Designing a nanobody against a Nonomuraea anti-sigma B factor antagonist

A phenylalanine stands out on one helix of the anti-sigma B factor antagonist from Nonomuraea, in a site that mixes nonpolar side chains with arginines. This protein is our target, and our binder is a nanobody.

Target sequence: MEERGQGQKDGLAIGMWHSDVCPVIGLQGELQAATIGDFFDQMGRVLADRPDVVVVDLSRVAFCDFDGVSALAGADRRARQLGARLVLAGAQGRCAQILHRTGLDRILRPLPIEAQAATTMPA

Starting binder: QVQLQESGGGLVQAGGSLRLSCAASGRISRINLMGWYRQAPGKERELVATIFIDGEKEYADSVRGRFTIARDNAKNTVYLQMNSLNPEDTAVYYCNAFATDEDTGYLEQYWGQGTQVTVSS

A model of the two together, with the target as the first chain:
């Protein structure tokens, strides 16, 4: 399966697939000013289908700065305006730290990938 | 809407000091962080200093030890004390904040219009 679908750029690879009944946008690499345009393009395509939930998988994001956080916050706002819920999953290390320090984790309540997998498996 | 207004820029001789201020106003539920960026002519904008809601501070390496960021929560105002200025500090300084709008509940990044700092040799 090709995870490098659309929007690959220096420092950020973007894939899209489905988990259960919701789309998942997988990010790998760096989320920053030079790479957020590709993320917004992919988010726009996903939201055009008017999903109830969109998951952004951050488990492979090695670097995220304030521009990256701003992009995630903007994606959340756009999703809510279109009736969708944005879920941030799998953030760890430095990425999880900046989400916490900027307060974005408080609003979106991100879930670890392990917790999401447990939710989709028999308890 | 949240608005940021900078003040305190100007012309100063190398070795001198300036203090920048940035006041946040509007219908604000919470300010998670405030900080400063700068942009010199022909260069990309760079992060200078940040103060987080828990009081932690971070500085760019180029200003560490010379600049100090401080926050007055009662006034929703952040200050940047800039000491030992050199010509390489010449830039437009922009205030930045992550804040939650009281009416919408959205967390957004806000920017001021910028204030010029010029350091002459």

All structures and binding changes here are computed predictions, not laboratory measurements. Numbering is sequential along each chain and follows no antibody scheme.

That phenylalanine, target F66, initially meets binder L33, T50, F52 and F98, drawn from the three binding loops, CDR1 to CDR3. Each round mutates the running best binder, and only an improvement carries forward.

Problem: Does E56D/L107I tend to improve or spoil predicted binding? Binder E56 in CDR2 grazes target R101, while binder L107 in CDR3 rests against target L104 and I107.

Solution: It is predicted to do neither. Binder D56 forms a salt bridge with target R101, and the new isoleucine adds target G103. These changes may be unimportant or may cancel.

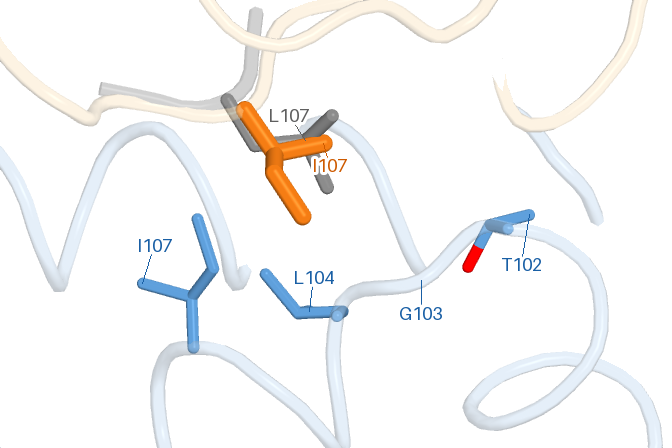
L107I beside target G103, L104 and I107, with the old side chain gray, the new one orange and the target blue. Each close-up shows one of several predicted models, with close polar atoms joined by dashes; the description keeps to bonds found in a majority of the models.

Problem: Is F98L worth making? Binder F98 in CDR3 lies against target F66, V69 and S70.

Solution: Probably not; binding is predicted to fall steeply. The binder cannot be placed reliably, so its new contacts are unknown. Leucine may be unable to cover this helix as a broad aromatic ring does.

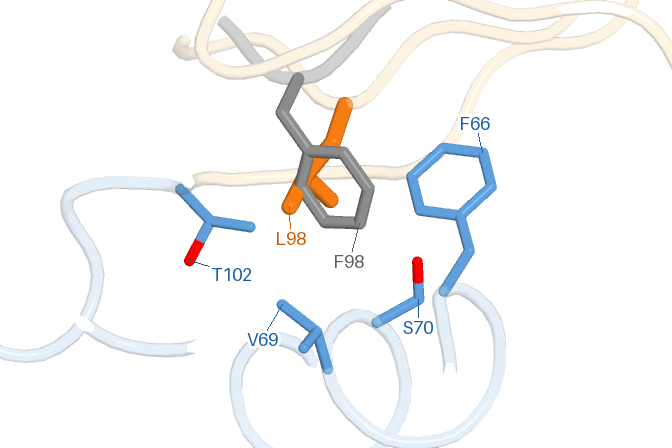
F98L with target F66, V69, S70 and T102.

Problem: How would you characterise the outcome of Q109R? Binder Q109 in CDR3 touches target S70.

Solution: Improved binding is predicted, making this the running best. Binder R109 leans on target F66 and forms a salt bridge with target D67. Arginine probably suits the spot because it can lie along the ring while offering the acid a positive charge.

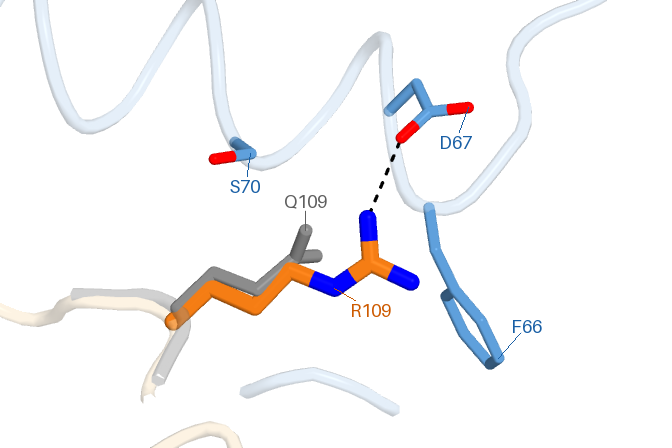
Q109R with target F66, D67 and S70.

Problem: Is the nanobody predicted to bind better with R30L/R109M? Binder R30 in CDR1 sits near the similarly charged target R106, and binder R109 engages target F66 and D67.

Solution: No, it is predicted to bind far worse. Binder L30 has no lasting contact, and binder M109 only brushes target F66 and S70. Binder F98 trades those residues for target A73. Losing the salt bridge plausibly outweighs new hydrogen bonds elsewhere, though neither mutation is tested alone.

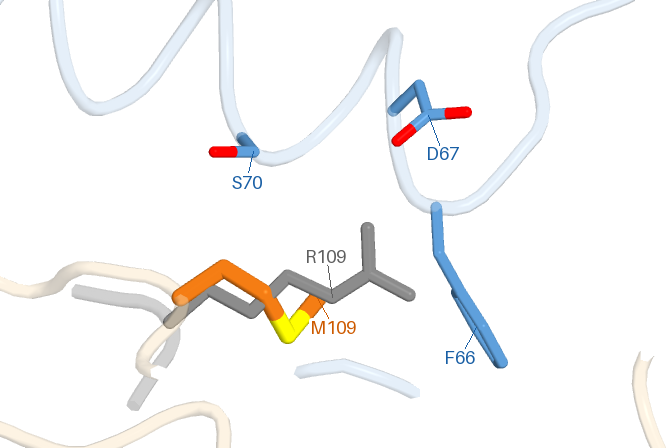
R109M with target F66, D67 and S70.

Problem: Is any binding penalty expected from L33M/E58D? Binder L33 in CDR1 contacts target F66 and T102, and binder E58 in CDR2 forms a salt bridge with target R101.

Solution: None; the prediction is a bonus, and both mutations join the running best. Binder M33 keeps target F66, binder D58 loses the bridge, and the binder's framework L47 now reaches F66. Better burial of that ring may explain the gain.

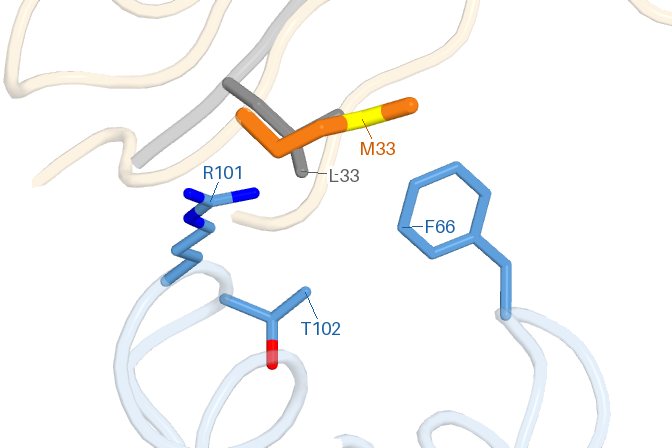
L33M with target F66, R101 and T102.

Problem: Does L107I alone tend to improve or spoil modelled binding? The binder's leucine nestles against target L104 and I107.

Solution: It tends to spoil predicted binding. Isoleucine again adds target G103, while binder E56 loses its packing against target R101. Branching near the backbone may fit less well here, a cost that E56D or the different background could have masked in the first round.

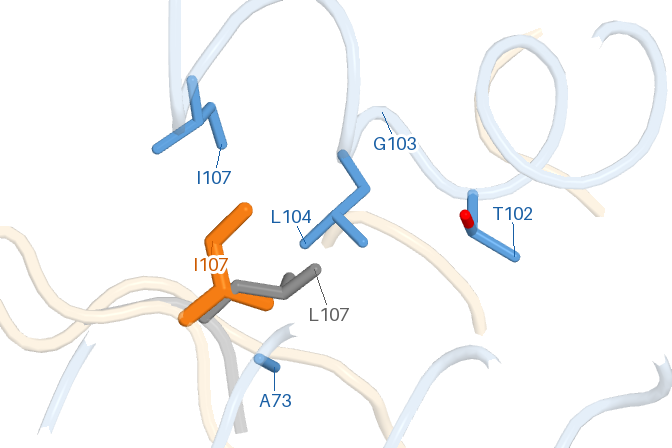
L107I with target A73, G103, L104 and I107.

Problem: Is F52N/T104D worth making? Binder F52 in CDR2 lies against target F66 and R101, and binder T104 in CDR3 grazes target R80.

Solution: Not for binding; little change is expected. Binder N52 skims target H100 and R101, and binder D104 skims target R77 and R80. Binder T50 gains a hydrogen bond to target R101 and binder D54 a salt bridge to target R106, but binder E56 loses its bridge to R101, so the trades may balance.

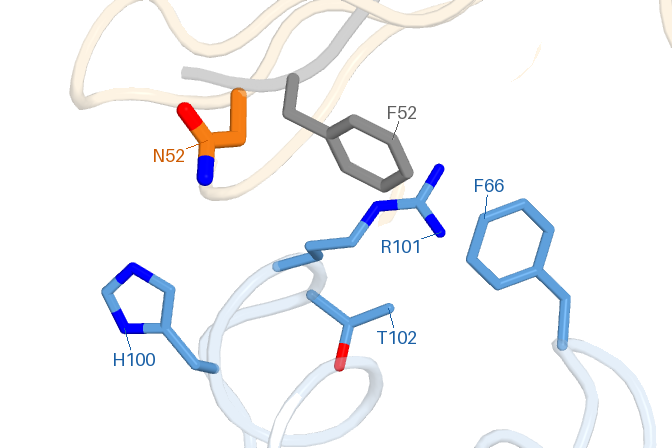
F52N with target F66, H100 and R101.

Problem: How would you characterise the outcome of I51V/T104D? Binder I51 in CDR2 has no lasting target contact, and binder T104 lightly touches target R80.

Solution: Impaired binding is predicted. Both replacements keep their predecessors' contact patterns. Binder N32 gains a hydrogen bond to the backbone of target T102, and binder E56 loses packing against target R101, which leaves the decline without a clear explanation.

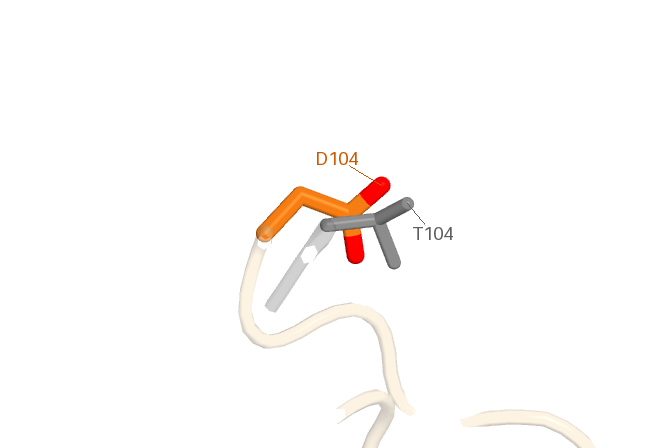
T104D, with no target residue near enough to draw.

Problem: Is the nanobody expected to bind better with F52N alone? The binder's ring contacts target F66 and R101.

Solution: No, about the same is predicted. Binder N52 only brushes target H100 and R101, but binder T50 again hydrogen-bonds to R101, perhaps repaying the lost aromatic contact.

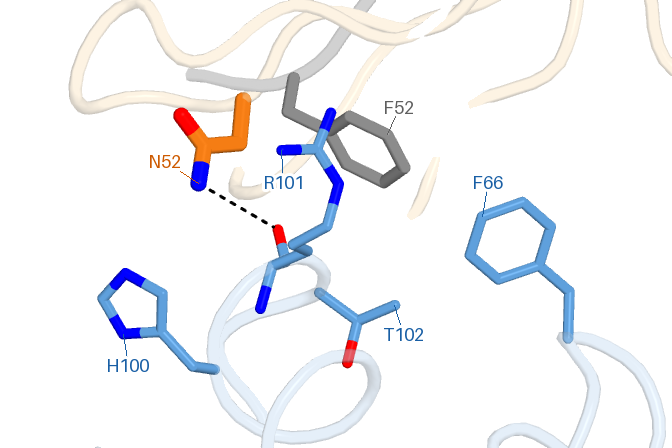
F52N with target F66, H100, R101 and T102.

Problem: Is there any penalty from T50I/T104E/L107E? Binder T50 in CDR2 touches target F66, binder T104 grazes target R80, and binder L107 meets target L104 and I107.

Solution: Yes, a large predicted penalty, with no trustworthy model of the complex. Burying glutamate against nonpolar side chains is usually costly, so L107E is a suspect, but the other mutations could contribute.

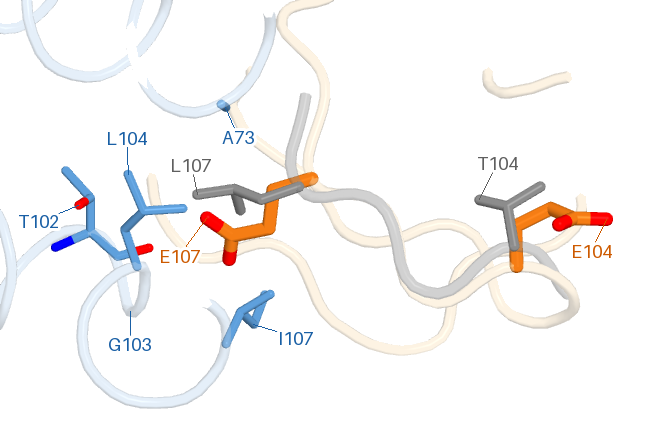
L107E and T104E with target A73, L104 and I107.

Problem: Does F52N/D101P/T104D tend to improve or spoil computed binding? Binder F52 contacts target F66 and R101, binder D101 in CDR3 has no regular target partner, and binder T104 grazes target R80.

Solution: It tends to improve predicted binding, and all three enter the running best. Binder N52 skims target H100 and R101, and binder D104 makes a backbone hydrogen bond to target R80. Target R101 exchanges binder E56 for a salt bridge with binder D58 and a hydrogen bond with binder T50. Since F52N/T104D is neutral, proline makes the difference in this combination. It has no lasting target contact and may act by stiffening the loop.

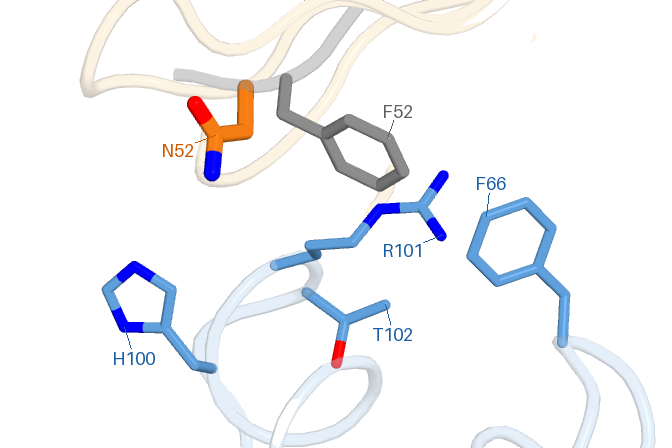
F52N with target F66, H100 and R101.

Problem: Is D54L worth making? Binder D54 in CDR2 just reaches target H100.

Solution: Probably not; binding is predicted to fall sharply. Leucine touches H100 just as lightly, while binder N32 loses target G103 and binder D104 loses its bond to target R80. An acid may suit this positive neighbourhood, though the local contacts do not explain so large a fall.

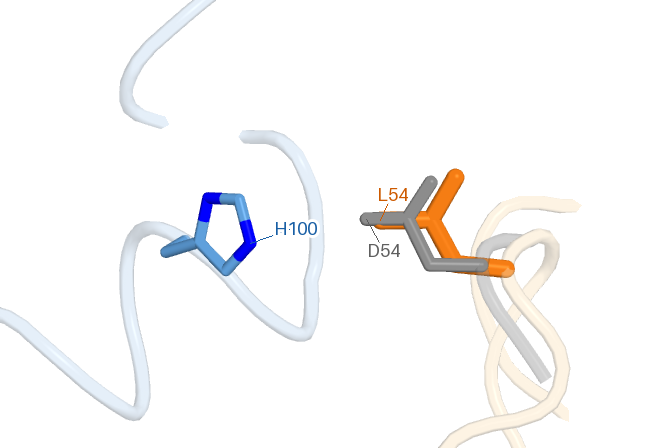
D54L with target H100.

Problem: How would you characterise the outcome of T50P/N52G/G105D? Binder T50 touches target F66 and hydrogen-bonds to target R101, binder N52 skims target H100 and R101, and binder G105 in CDR3 makes a backbone hydrogen bond to target R80.

Solution: Impaired binding is predicted. Proline keeps target F66 but lacks threonine's hydroxyl, and glycine makes no lasting contact. Binder D105 forms a salt bridge with target R80, yet binder D58 and D104 lose their bonds to the target. The new bridge probably cannot repay the disrupted network.

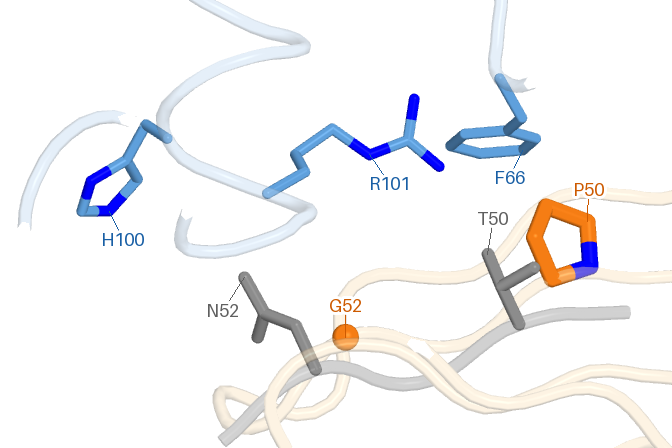
T50P and N52G with target F66, H100 and R101.

Problem: Is the nanobody predicted to bind better with R30H/D54H/D58R? Binder R30 lies near target R106, binder D54 grazes target H100, and binder D58 pairs with target R101.

Solution: No, far worse in the prediction. Binder H30 has no regular partner, binder H54 hydrogen-bonds to target R106, and binder R58 presses against target R101. Repulsion between these last two arginines is a likely contributor, as is removing the acid at binder position 54.

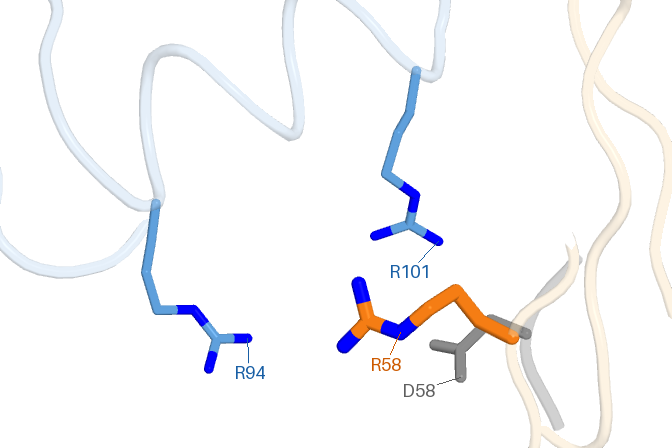
D58R with target R94 and R101.

Problem: Is there any penalty from N52Y/G105A? Binder N52 brushes target H100 and R101, and the backbone of binder G105 bonds to target R80.

Solution: Yes, a heavy one is predicted. Tyrosine settles against target F66 and R101, while binder T50 loses its hydrogen bond. Alanine only grazes target R80 and I107, without the backbone bond. The ring may displace a polar contact, and the loop may need glycine's flexibility; this round cannot separate the two.

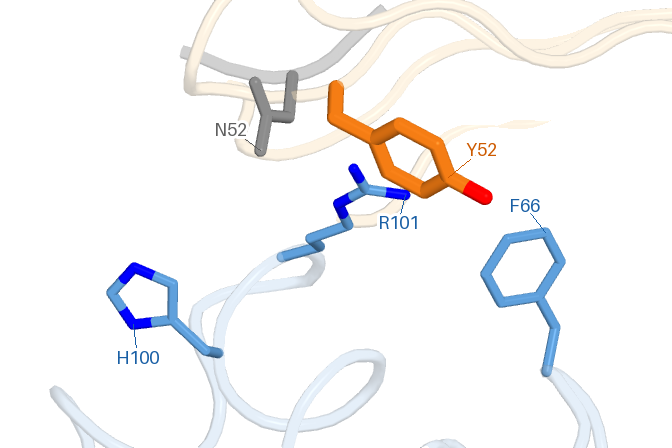
N52Y with target F66, H100 and R101.

Problem: Does I51V/K57I tend to improve or spoil modelled binding? Neither of these binder CDR2 residues consistently touches the target.

Solution: It seems to do neither in the prediction. The replacements also stay out of the interface, which probably explains their lack of effect.

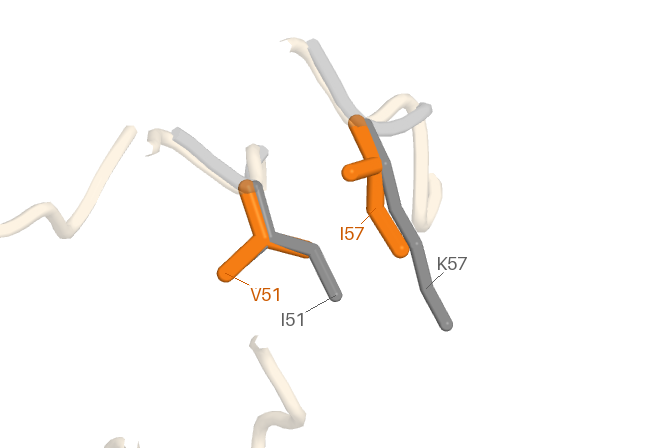
K57I and I51V, with no target residue near enough to draw.

Problem: Is I51V worth making alone? Binder I51 has no regular partner on the target.

Solution: Not for binding; no real change is expected. Valine also stays clear, so the trim is probably tolerated here. A salt bridge appears between binder D54 and target R106 without evident benefit.

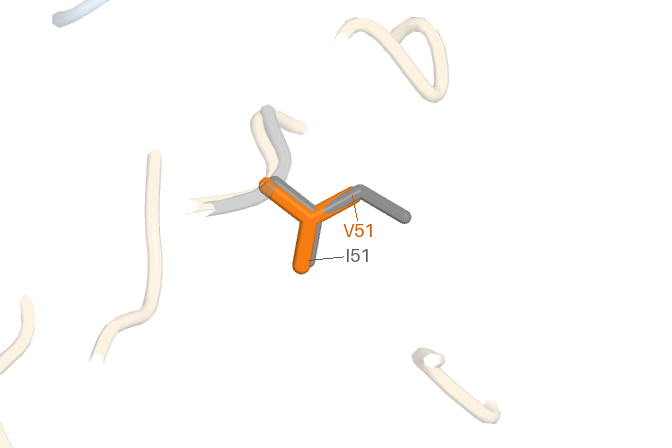
I51V, with no target residue near enough to draw.

The best design overall carries L33M/F52N/E58D/D101P/T104D/Q109R. It is predicted to bind far better than the starting nanobody, with moderate confidence in its modelled interface.

Final binder: QVQLQESGGGLVQAGGSLRLSCAASGRISRINMMGWYRQAPGKERELVATINIDGEKDYADSVRGRFTIARDNAKNTVYLQMNSLNPEDTAVYYCNAFATPEDDGYLERYWGQGTQVTVSS

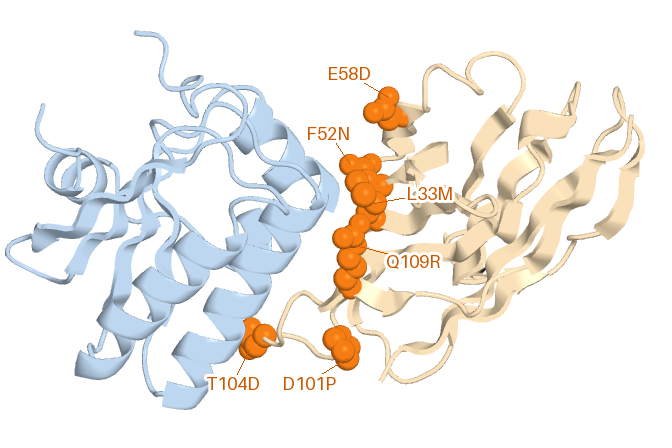
The final complex, with the target pale blue, the binder pale orange and side chains that differ from the start as orange spheres.

The predictions favor a binder that surrounds target F66, here with M33, L47, T50, F98 and R109. The clearest preferences are an aromatic ring at binder position 98 and an arginine at 109 that also reaches target D67. Leucine at binder position 107 suits the nonpolar patch of target L104 and I107.

Around this core, they favor polar partners for the arginines. Target R101 takes the hydroxyl of binder T50 and the acid of binder D58, target R77 pairs with binder E108, and target R80 meets the backbone of binder D104 and G105, with binder Y106 lying against both R77 and R80. Residues with little contact matter too: aspartate is favored at binder position 54, and proline at 101 alongside N52 and D104.

The predictions argue against leucine at binder position 54 or 98 and isoleucine at 107. Less certainly, because these mutations come in groups, they warn against a charge at binder position 107, a positive residue facing target R101, and replacing binder T50, G105 or R109.